# Side-chain changes in a minibinder against an archaeal death-on-curing toxin

The target is an archaeal type II toxin-antitoxin toxin of the death-on-curing family, or one domain of it: MLNEKKNIEKLSKFFVKIHDNIIENSIDKYDFKGIRDEAGLYYISYKILNEIIKKSDPIIIASYCYQLFAVRHLFHEGNKRTAHVIAQMFLVSDNLEFDIDYEKAKDFIIKIARKEKGFNEIKVWLKQHTSHRKR

The starting design is a 71-residue minibinder: MKKEREEKKDAVVRVLAKNNGYEVESIEELKEKIKRKLKSGDEDEKEVKSLYDILEIAVEFGDFILDLKER

The two are predicted to dock like this:
Amino acid sequence: MLNEKKNIEKLSKFFVKIHDNIIENSIDKYDFKGIRDEAGLYYISYKILNEIIKKSDPIIIASYCYQLFAVRHLFHEGNKRTAHVIAQMFLVSDNLEFDIDYEKAKDFIIKIARKEKGFNEIKVWLKQHTSHRKR
Amino acid sequence: MKKEREEKKDAVVRVLAKNNGYEVESIEELKEKIKRKLKSGDEDEKEVKSLYDILEIAVEFGDFILDLKER
């Protein structure tokens, strides 16, 4: 219980760091760092941590990243790009490559945020566009 | 083997660096890029911080996630 909470908080801090790094590369002067929904971030970190511990398929983990980060508006700015980058980090960590850059993925991610694409549709989309990385 | 673990961290560096507009292939290449920017005296404080954050995230996130999966 206590160790689980510490891991959730550590994962949350990584997500914030990734998001902050994304915002620092934004050309928009109005981009805000910071968490809009701290309870939501903790919940998302809890869900993703559980999938990691369960050793879920990296595509399942990445699908949760897209759904949870795009839909919940955890940050003031950059939620969709954050979802894309975090999902890719999980895929590449398990030798998978997703061959759609953010600009090509953006329309689909917008549909995720509008709840027009559900979890299974995200999973199919990822499978269609991922391949095993050969050395 | 430890080579595979390091390759996964290098892959994370590639993703984060590419999102920031950099073409680096590994932790070692990223470290060299940071060193060159510091030596040149032409440092952009925000850029150097961003590169260092990429390095820190790739190493610490990679170790954290992989250690969790090994349990």
């Amino acid at each position: 219980m206590l160790n689980e909470k510490k891991n959730i908080e550590k994962l949350s801090k990584f997500f914030v760091k990734i998001h902050d790094n994304i915002i620092e590369n934004s050309i928009d002067k109005y981009d805000f760092k910071g968490i809009r929904d701290e309870a939501g971030l903790y919940y998302i970190s809890y869900k993703i941590l559980n999938e990691i511990i369960k050793k879920s398929d990296p595509i399942i983990i990445a699908s949760y990243c897209y759904q949870l980060f795009a839909v919940r508006h955890l940050f003031h700015e950059g939620n969709k790009r954050t979802a894309h980058v975090i999902a890719q980090m999980f895929l590449v960590s398990d030798n998978l490559e997703f061959d759609i850059d953010y600009e090509k993925a953006k329309d689909f991610i917008i549909k995720i945020a509008r709840k027009e694409k559900g979890f299974n549709e995200i999973k199919v989309w990822l499978k269609q566009h991922t391949s095993h990385r050969k050395r | 083997m430890k080579k595979e673990r390091e390759e996964k961290k290098d892959a994370v560096v590639r993703v984060l660096a590419k999102n920031n507009g950099y073409e680096v292939e590994s932790i070692e290449e990223l470290k060299e890029k940071i060193k060159r920017k510091l030596k040149s005296g032409d440092e952009d404080e925000k850029e150097v911080k961003s590169l260092y954050d990429i390095l820190e995230i790739a190493v610490e996130f990679g170790d954290f996630i992989l250690d969790l999966k090994e349990r």

The site is largely helical. The binder's helix 1 lies along the target's V85, Q88, M89 and V92, near the charged R81, D94 and R133. Helix 3 covers the target's hydrophobic L11, F14, I18, L49, I52 and F90, bordered by the polar K17, N21 and N25.

All structures and outcomes here are computed predictions for the interface, not measurements. Each trial alters the best design so far, called the template.

## Trial 1. F61I and L68V

Assuming the binder acquires F61I and L68V, the complex is predicted to be more stable. Both changes shrink hydrophobic side chains on helix 3. I61 keeps the target's F14 and M89 but no longer reaches F90, while V68 retains the target's L49 and I52 and adds I53. Branched valine may fit this patch more closely, although neither change is tested alone. Both enter the template.

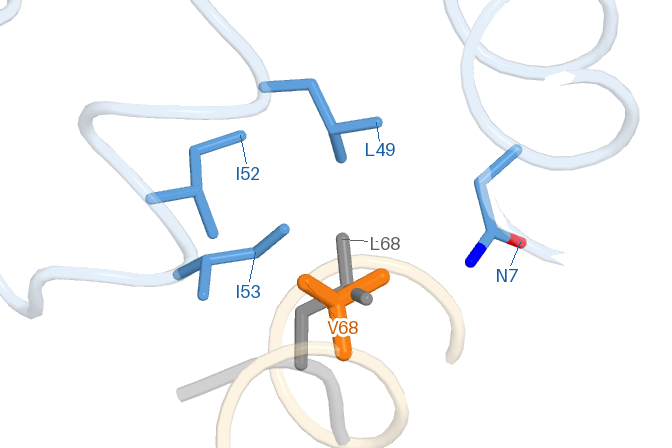
L68V beside the target's N7, L49, I52 and I53, with the old side chain gray, the new one orange and target residues blue. Each close-up shows one of several predicted models, with close polar atoms joined by dashes; only those that persist from model to model count as bonds in the text.

## Trial 2. R14H, E25R, E60L and I65V

The variant with R14H, E25R, E60L and I65V shows a large loss in predicted affinity. H14 gives up arginine's hydrogen bond to the backbone of the target's S93. Reversing the charge at loop position 25 removes a salt bridge to the target's R133, and L60 cannot pair with the target's K17. V65 only grazes the target's I52 and F90. The losses probably accumulate, and the template stands.

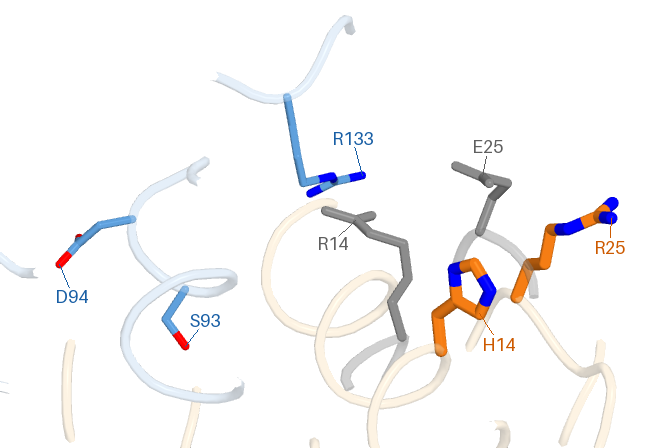
R14H and E25R near the target's S93, D94 and R133.

## Trial 3. E7D, V15L, S50T and E60R

With E7D, V15L, S50T and E60R under evaluation, the binder is predicted to hold the target more loosely than the template does. L15 meets the same target residues as valine, and D7 loses steady contact. The likelier costs lie on helix 3: T50 lacks serine's hydrogen bonds to the target's N21 and N25, and R60 replaces the acid that paired with the target's K17. Nothing is kept.

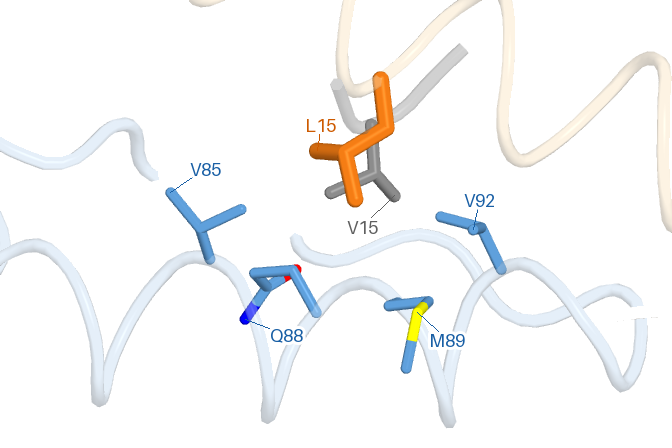
V15L among the target's V85, Q88, M89 and V92.

## Trial 4. E7Y and A11V

Next come E7Y and A11V, and predicted affinity worsens. Y7 still rests on the target's D94, without glutamate's like charge. V11 keeps the target's V92 but loses S93, and the binder's R14 loses its backbone hydrogen bond there. A larger residue at 11 may displace this part of helix 1. The template is retained.

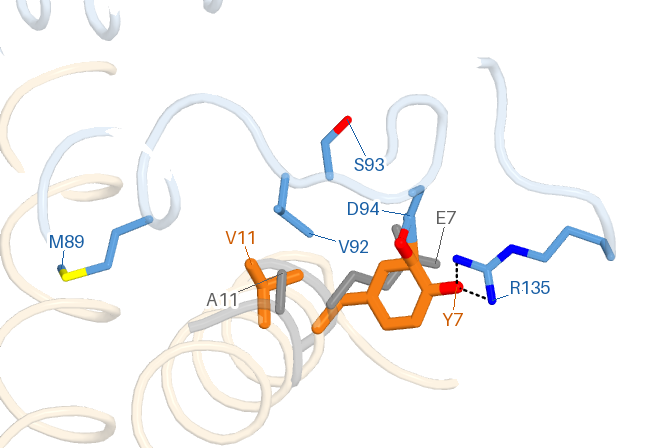
E7Y and A11V near the target's V92, S93 and D94.

## Trial 5. E7D, D53Y, F64Y and K69R

If E7D, D53Y, F64Y and K69R are built in, the target is expected to find the binder a looser partner. Y53 exchanges an unfavorable proximity to the target's E24 for packing on K17. Y64 and R69 add hydrogen bonds to the target backbone at N7 and I52, respectively. Helix 1 meanwhile loses contacts at positions 7, 8 and 11, which may outweigh these additions. All four changes are dropped.

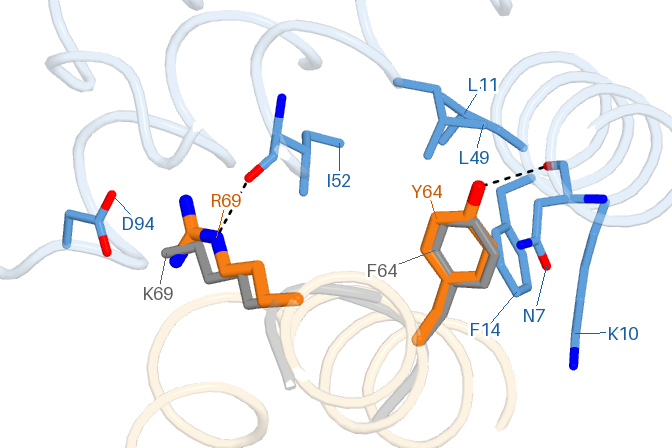
F64Y and K69R with the target's N7, F14, I52 and D94.

## Trial 6. L16F, S50T, D53A and I65L

Under L16F, S50T, D53A and I65L, predicted binding is much worse. F16 extends beyond the target's I18 to V85 and M89, L65 stays on the target's F90, and A53 makes no steady contact. T50 again forfeits the hydrogen bonds to the target's asparagines, perhaps because its methyl group misdirects the hydroxyl. The contacts do not fully explain so large a decline. The template is unchanged.

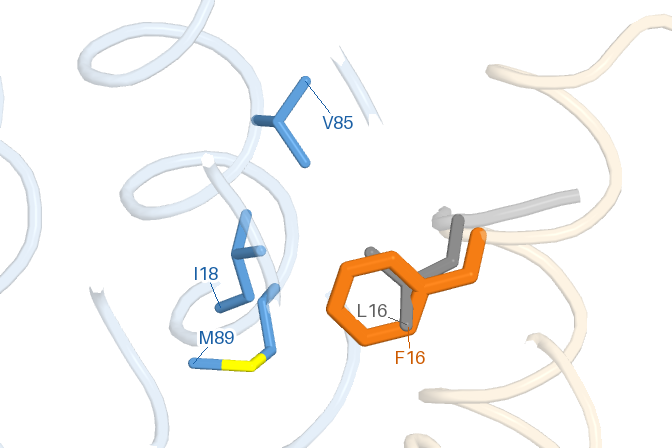
L16F against the target's I18, V85 and M89.

## Trial 7. N19D and I61Y

Should the binder take on N19D and I61Y, the modelled complex is less stable. D19 turns a hydrogen bond with the target's R81 into a salt bridge, and Y61 contacts the target's F14 and M89 as isoleucine does. Placing a charge beside the target's V85, or a hydroxyl among hydrophobic residues, may cost more in lost hydration than it returns. Neither is adopted.

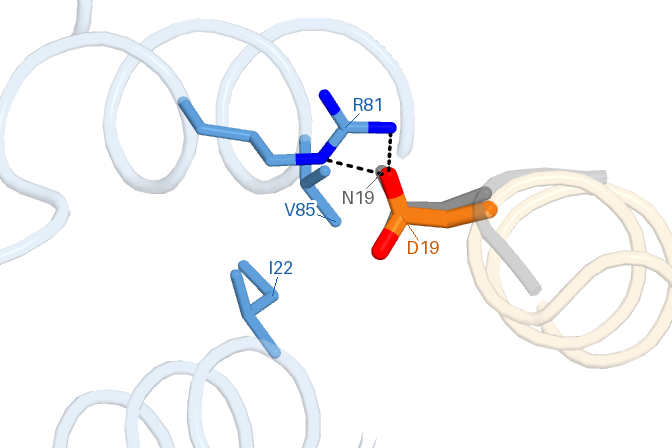
N19D beside the target's I22, R81 and V85.

## Trial 8. I54Y and I57M

The I54Y and I57M variant suffers a large loss in computed affinity. On helix 3, Y54 settles against the target's N21, which isoleucine scarcely reaches. M57 keeps the target's K17 but lets go of I18. Compact, branched isoleucine may cover that hydrophobic spot better than flexible methionine, though tyrosine's bulk could also contribute. The template stays.

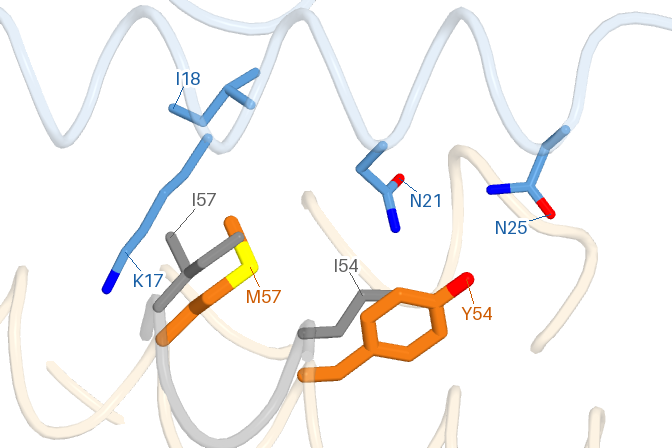
I57M and I54Y near the target's K17, I18, N21 and N25.

## Trial 9. V12N, N20A, I61F and R71N

Here V12N, N20A, I61F and R71N are evaluated, giving a binder predicted to be tighter than the template. The restored F61 regains the target's F90 alongside F14 and M89, and the binder's L16 recovers its contact with M89. N12 stays on that methionine. A20 keeps the target's N25 but loses a hydrogen bond to N21, and terminal N71 has no steady partner. Fuller hydrophobic packing is a plausible, though not isolated, cause. All four changes pass into the template.

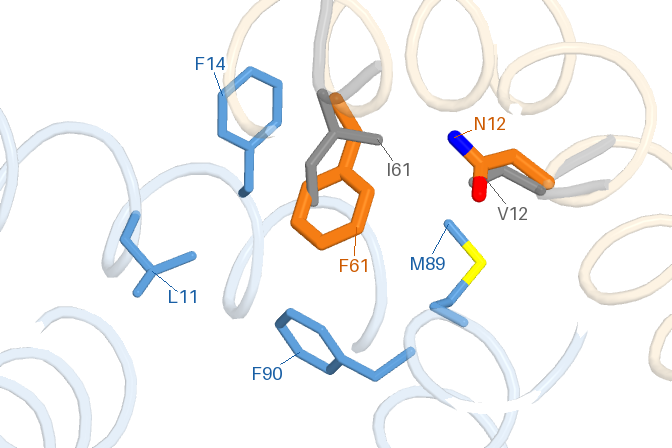
I61F and V12N with the target's L11, F14, M89 and F90.

## Trial 10. R14K and E60D

On entering R14K and E60D, computed affinity declines. K14 leaves the target's S93 backbone and R133, merely brushing E97. D60 still lies on the target's F14 but, one carbon shorter than glutamate, loses the salt bridge to K17. Both changes conserve charge without conserving the contacts, and neither is kept.

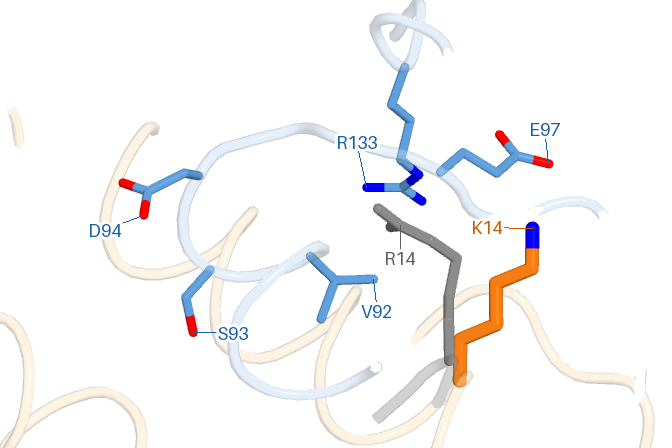
R14K near the target's S93, E97 and R133.

## Trial 11. E7A, N19D, F61L and F64R

If the binder receives E7A, N19D, F61L and F64R, it is predicted to be a far looser partner. The complex cannot be modelled reliably, so its new contacts are unknown. The variant removes both helix 3 phenylalanines that cover the target's F14 and puts a charge in place of one, which may undermine the hydrophobic center. The template remains.

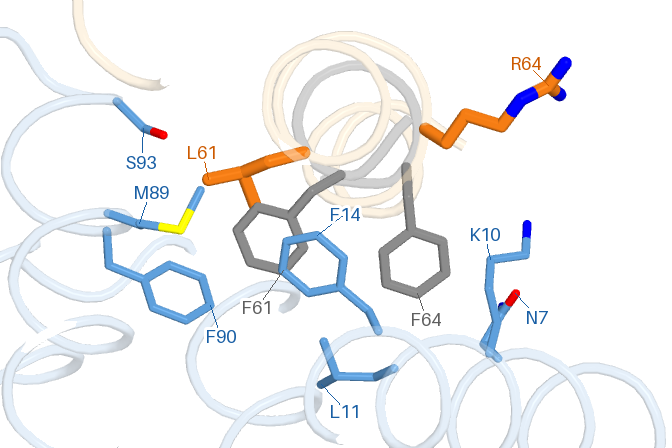
F61L and F64R with the target's L11, F14, M89 and F90.

## Trial 12. L16V, A20K, D53S and F61V

With L16V, A20K, D53S and F61V, binding is expected to be worse. The smaller V16 and V61 lose the target's I18 and F90, respectively. K20 and S53 both hydrogen-bond to the target's N21, but the binder's S50 loses a bond to it. The rearranged polar contacts apparently do not compensate for thinner packing, and the variant is set aside.

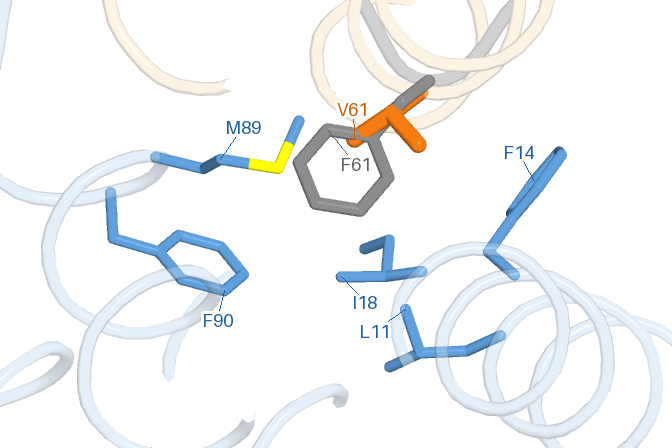
F61V among the target's F14, I18, M89 and F90.

## Trial 13. E25L and E60M

Assuming E25L and E60M are introduced, the predicted complex loses stability. L25 has no steady contact where glutamate paired with the target's R133. M60 preserves packing on the target's F14 but cannot form the salt bridge to K17. Acids probably suit these basic neighbors better than nonpolar side chains do. The template keeps both glutamates.

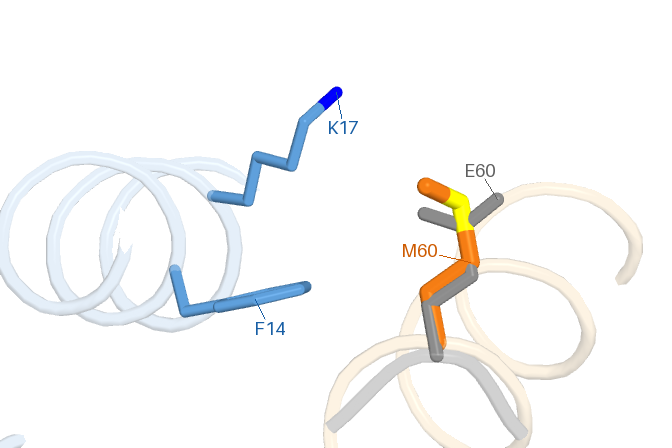
E60M beside the target's F14 and K17.

## Trial 14. V15W, L16M, F61K and I65Y

The variant carrying V15W, L16M, F61K and I65Y shows a steep drop in predicted affinity. W15 spreads to the target's H84 and hydrogen-bonds to the V85 backbone, M16 adds the target's V85, and Y65 hydrogen-bonds to the target's D94. K61, however, places a charge among the target's F14, M89 and F90. Burying it, or crowding by the larger rings, may outweigh the added contacts. None is carried forward.

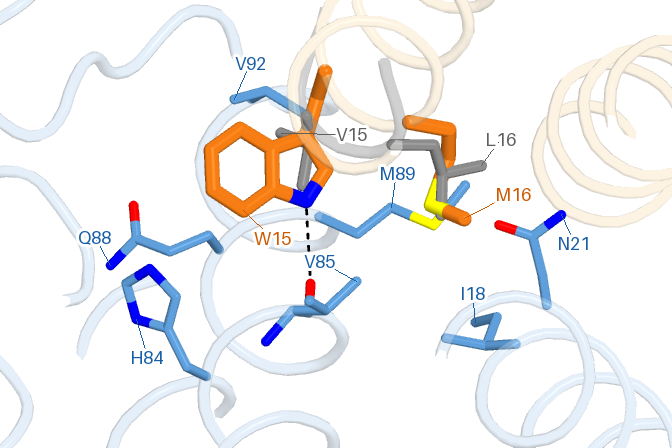
V15W and L16M with the target's I18, H84, V85 and M89.

## Trial 15. R14K and N71Q

Evaluating R14K with N71Q yields a binder modelled as looser than the template. K14 now forms a salt bridge with the target's E97, at the expense of arginine's contacts with S93 and R133. Q71 only skims the target's N7. The new ion pair seems insufficient here, and the template holds.

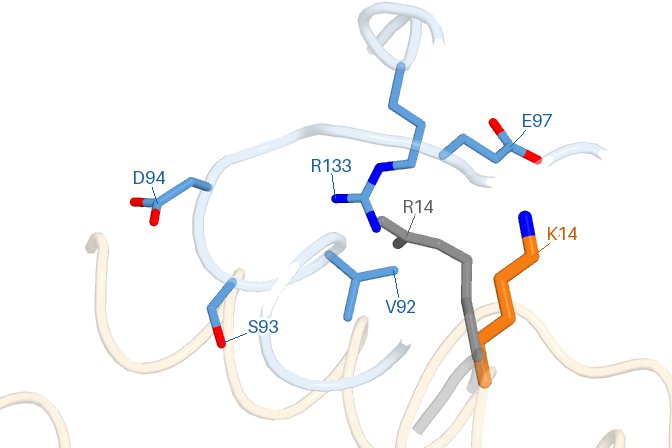
R14K with the target's S93, D94, E97 and R133.

## Trial 16. E6K, R14K, E60D and N71Q

The set E6K, R14K, E60D and N71Q leaves predicted affinity about the same. Neither K6 nor Q71 contacts the target steadily, K14 sits near the like charge of the target's R133, and D60 again lacks its salt bridge. The binder's K8 pairs with the target's D94, but it also does so in variants that fare poorly. The contacts do not explain the difference from trials 10 and 15. The template is not replaced.

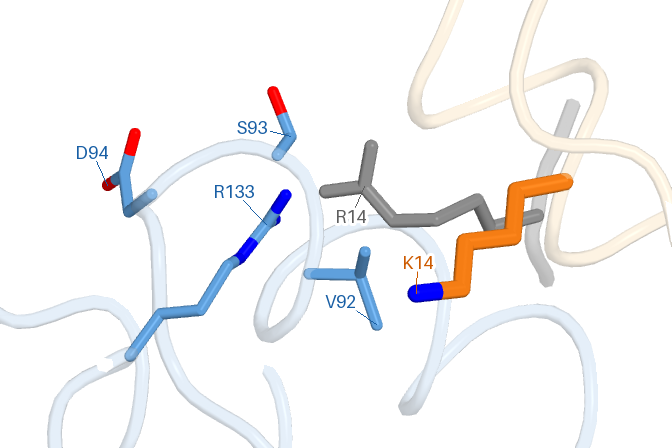
R14K near the target's V92, S93, D94 and R133.

## Trial 17. A11F and I57H

If A11F and I57H are engineered in, the target is predicted to find a much looser partner. F11 keeps the target's V92 and reaches R133 but loses S93, as valine did. H57, like methionine earlier, keeps the target's K17 and loses I18. Both results suggest that the original side chains fit better, although the blame cannot be divided. The template keeps them.

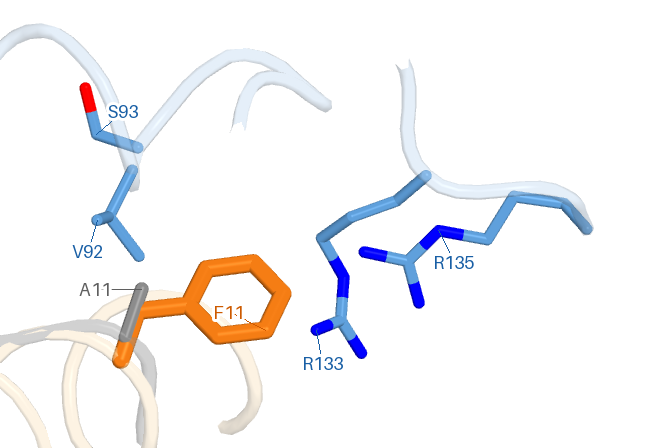
A11F beside the target's V92, S93, R133 and R135.

## Trial 18. E7M, R14K, E56Y and K69R

Under E7M, R14K, E56Y and K69R, modelled binding is worse. R69 gains a hydrogen bond to the target's I52 backbone and a salt bridge to D94. Y56 packs on the target's K17, which loses its salt bridge with the binder's E60. M7 and K14 have no steady contacts, so additions on helix 3 may again be offset on helix 1. The changes are discarded.

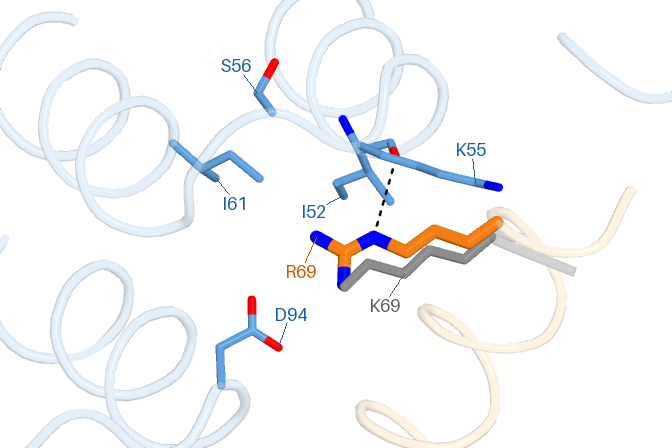
K69R near the target's I52, K55 and D94.

## The final design and what the target favors

The best design is the template from trial 9: MKKEREEKKDANVRVLAKNAGYEVESIEELKEKIKRKLKSGDEDEKEVKSLYDILEIAVEFGDFILDVKEN

It differs from the start by V12N, N20A, L68V and R71N, with F61 restored. Its interface is confidently modelled, and its predicted binding is far better than the starting design's.

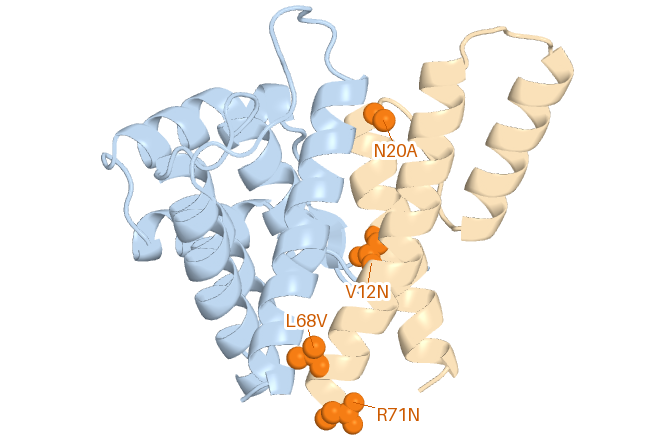
The final complex, with the target pale blue, the binder pale orange and side chains that differ from the start as orange spheres.

Because the changes came in groups, preferences at single positions are inferences. The predictions favor a hydrophobic face on helix 3: I57 on the target's I18, F61 and F64 around the target's F14, and I65 and V68 toward the target's I52. On helix 1 they favor a small A11 against the target's V92 and S93, with medium-sized V15 and L16 on the target's M89.

Around this core, the predictions favor binder S50 for hydrogen bonds to the target's N21 and N25, neutral N19 for the target's R81, and E25 for the target's R133. Binder R14 and E60, which meet the target's S93 backbone and K17, are generally preferred, although one combination tolerates replacing both.

The predictions disfavor charges at binder positions 61 and 64, larger residues at 11 and 15, threonine at 50, and replacements at 57 that lose the target's I18. Extra hydrogen bonds or salt bridges do not by themselves predict tighter binding.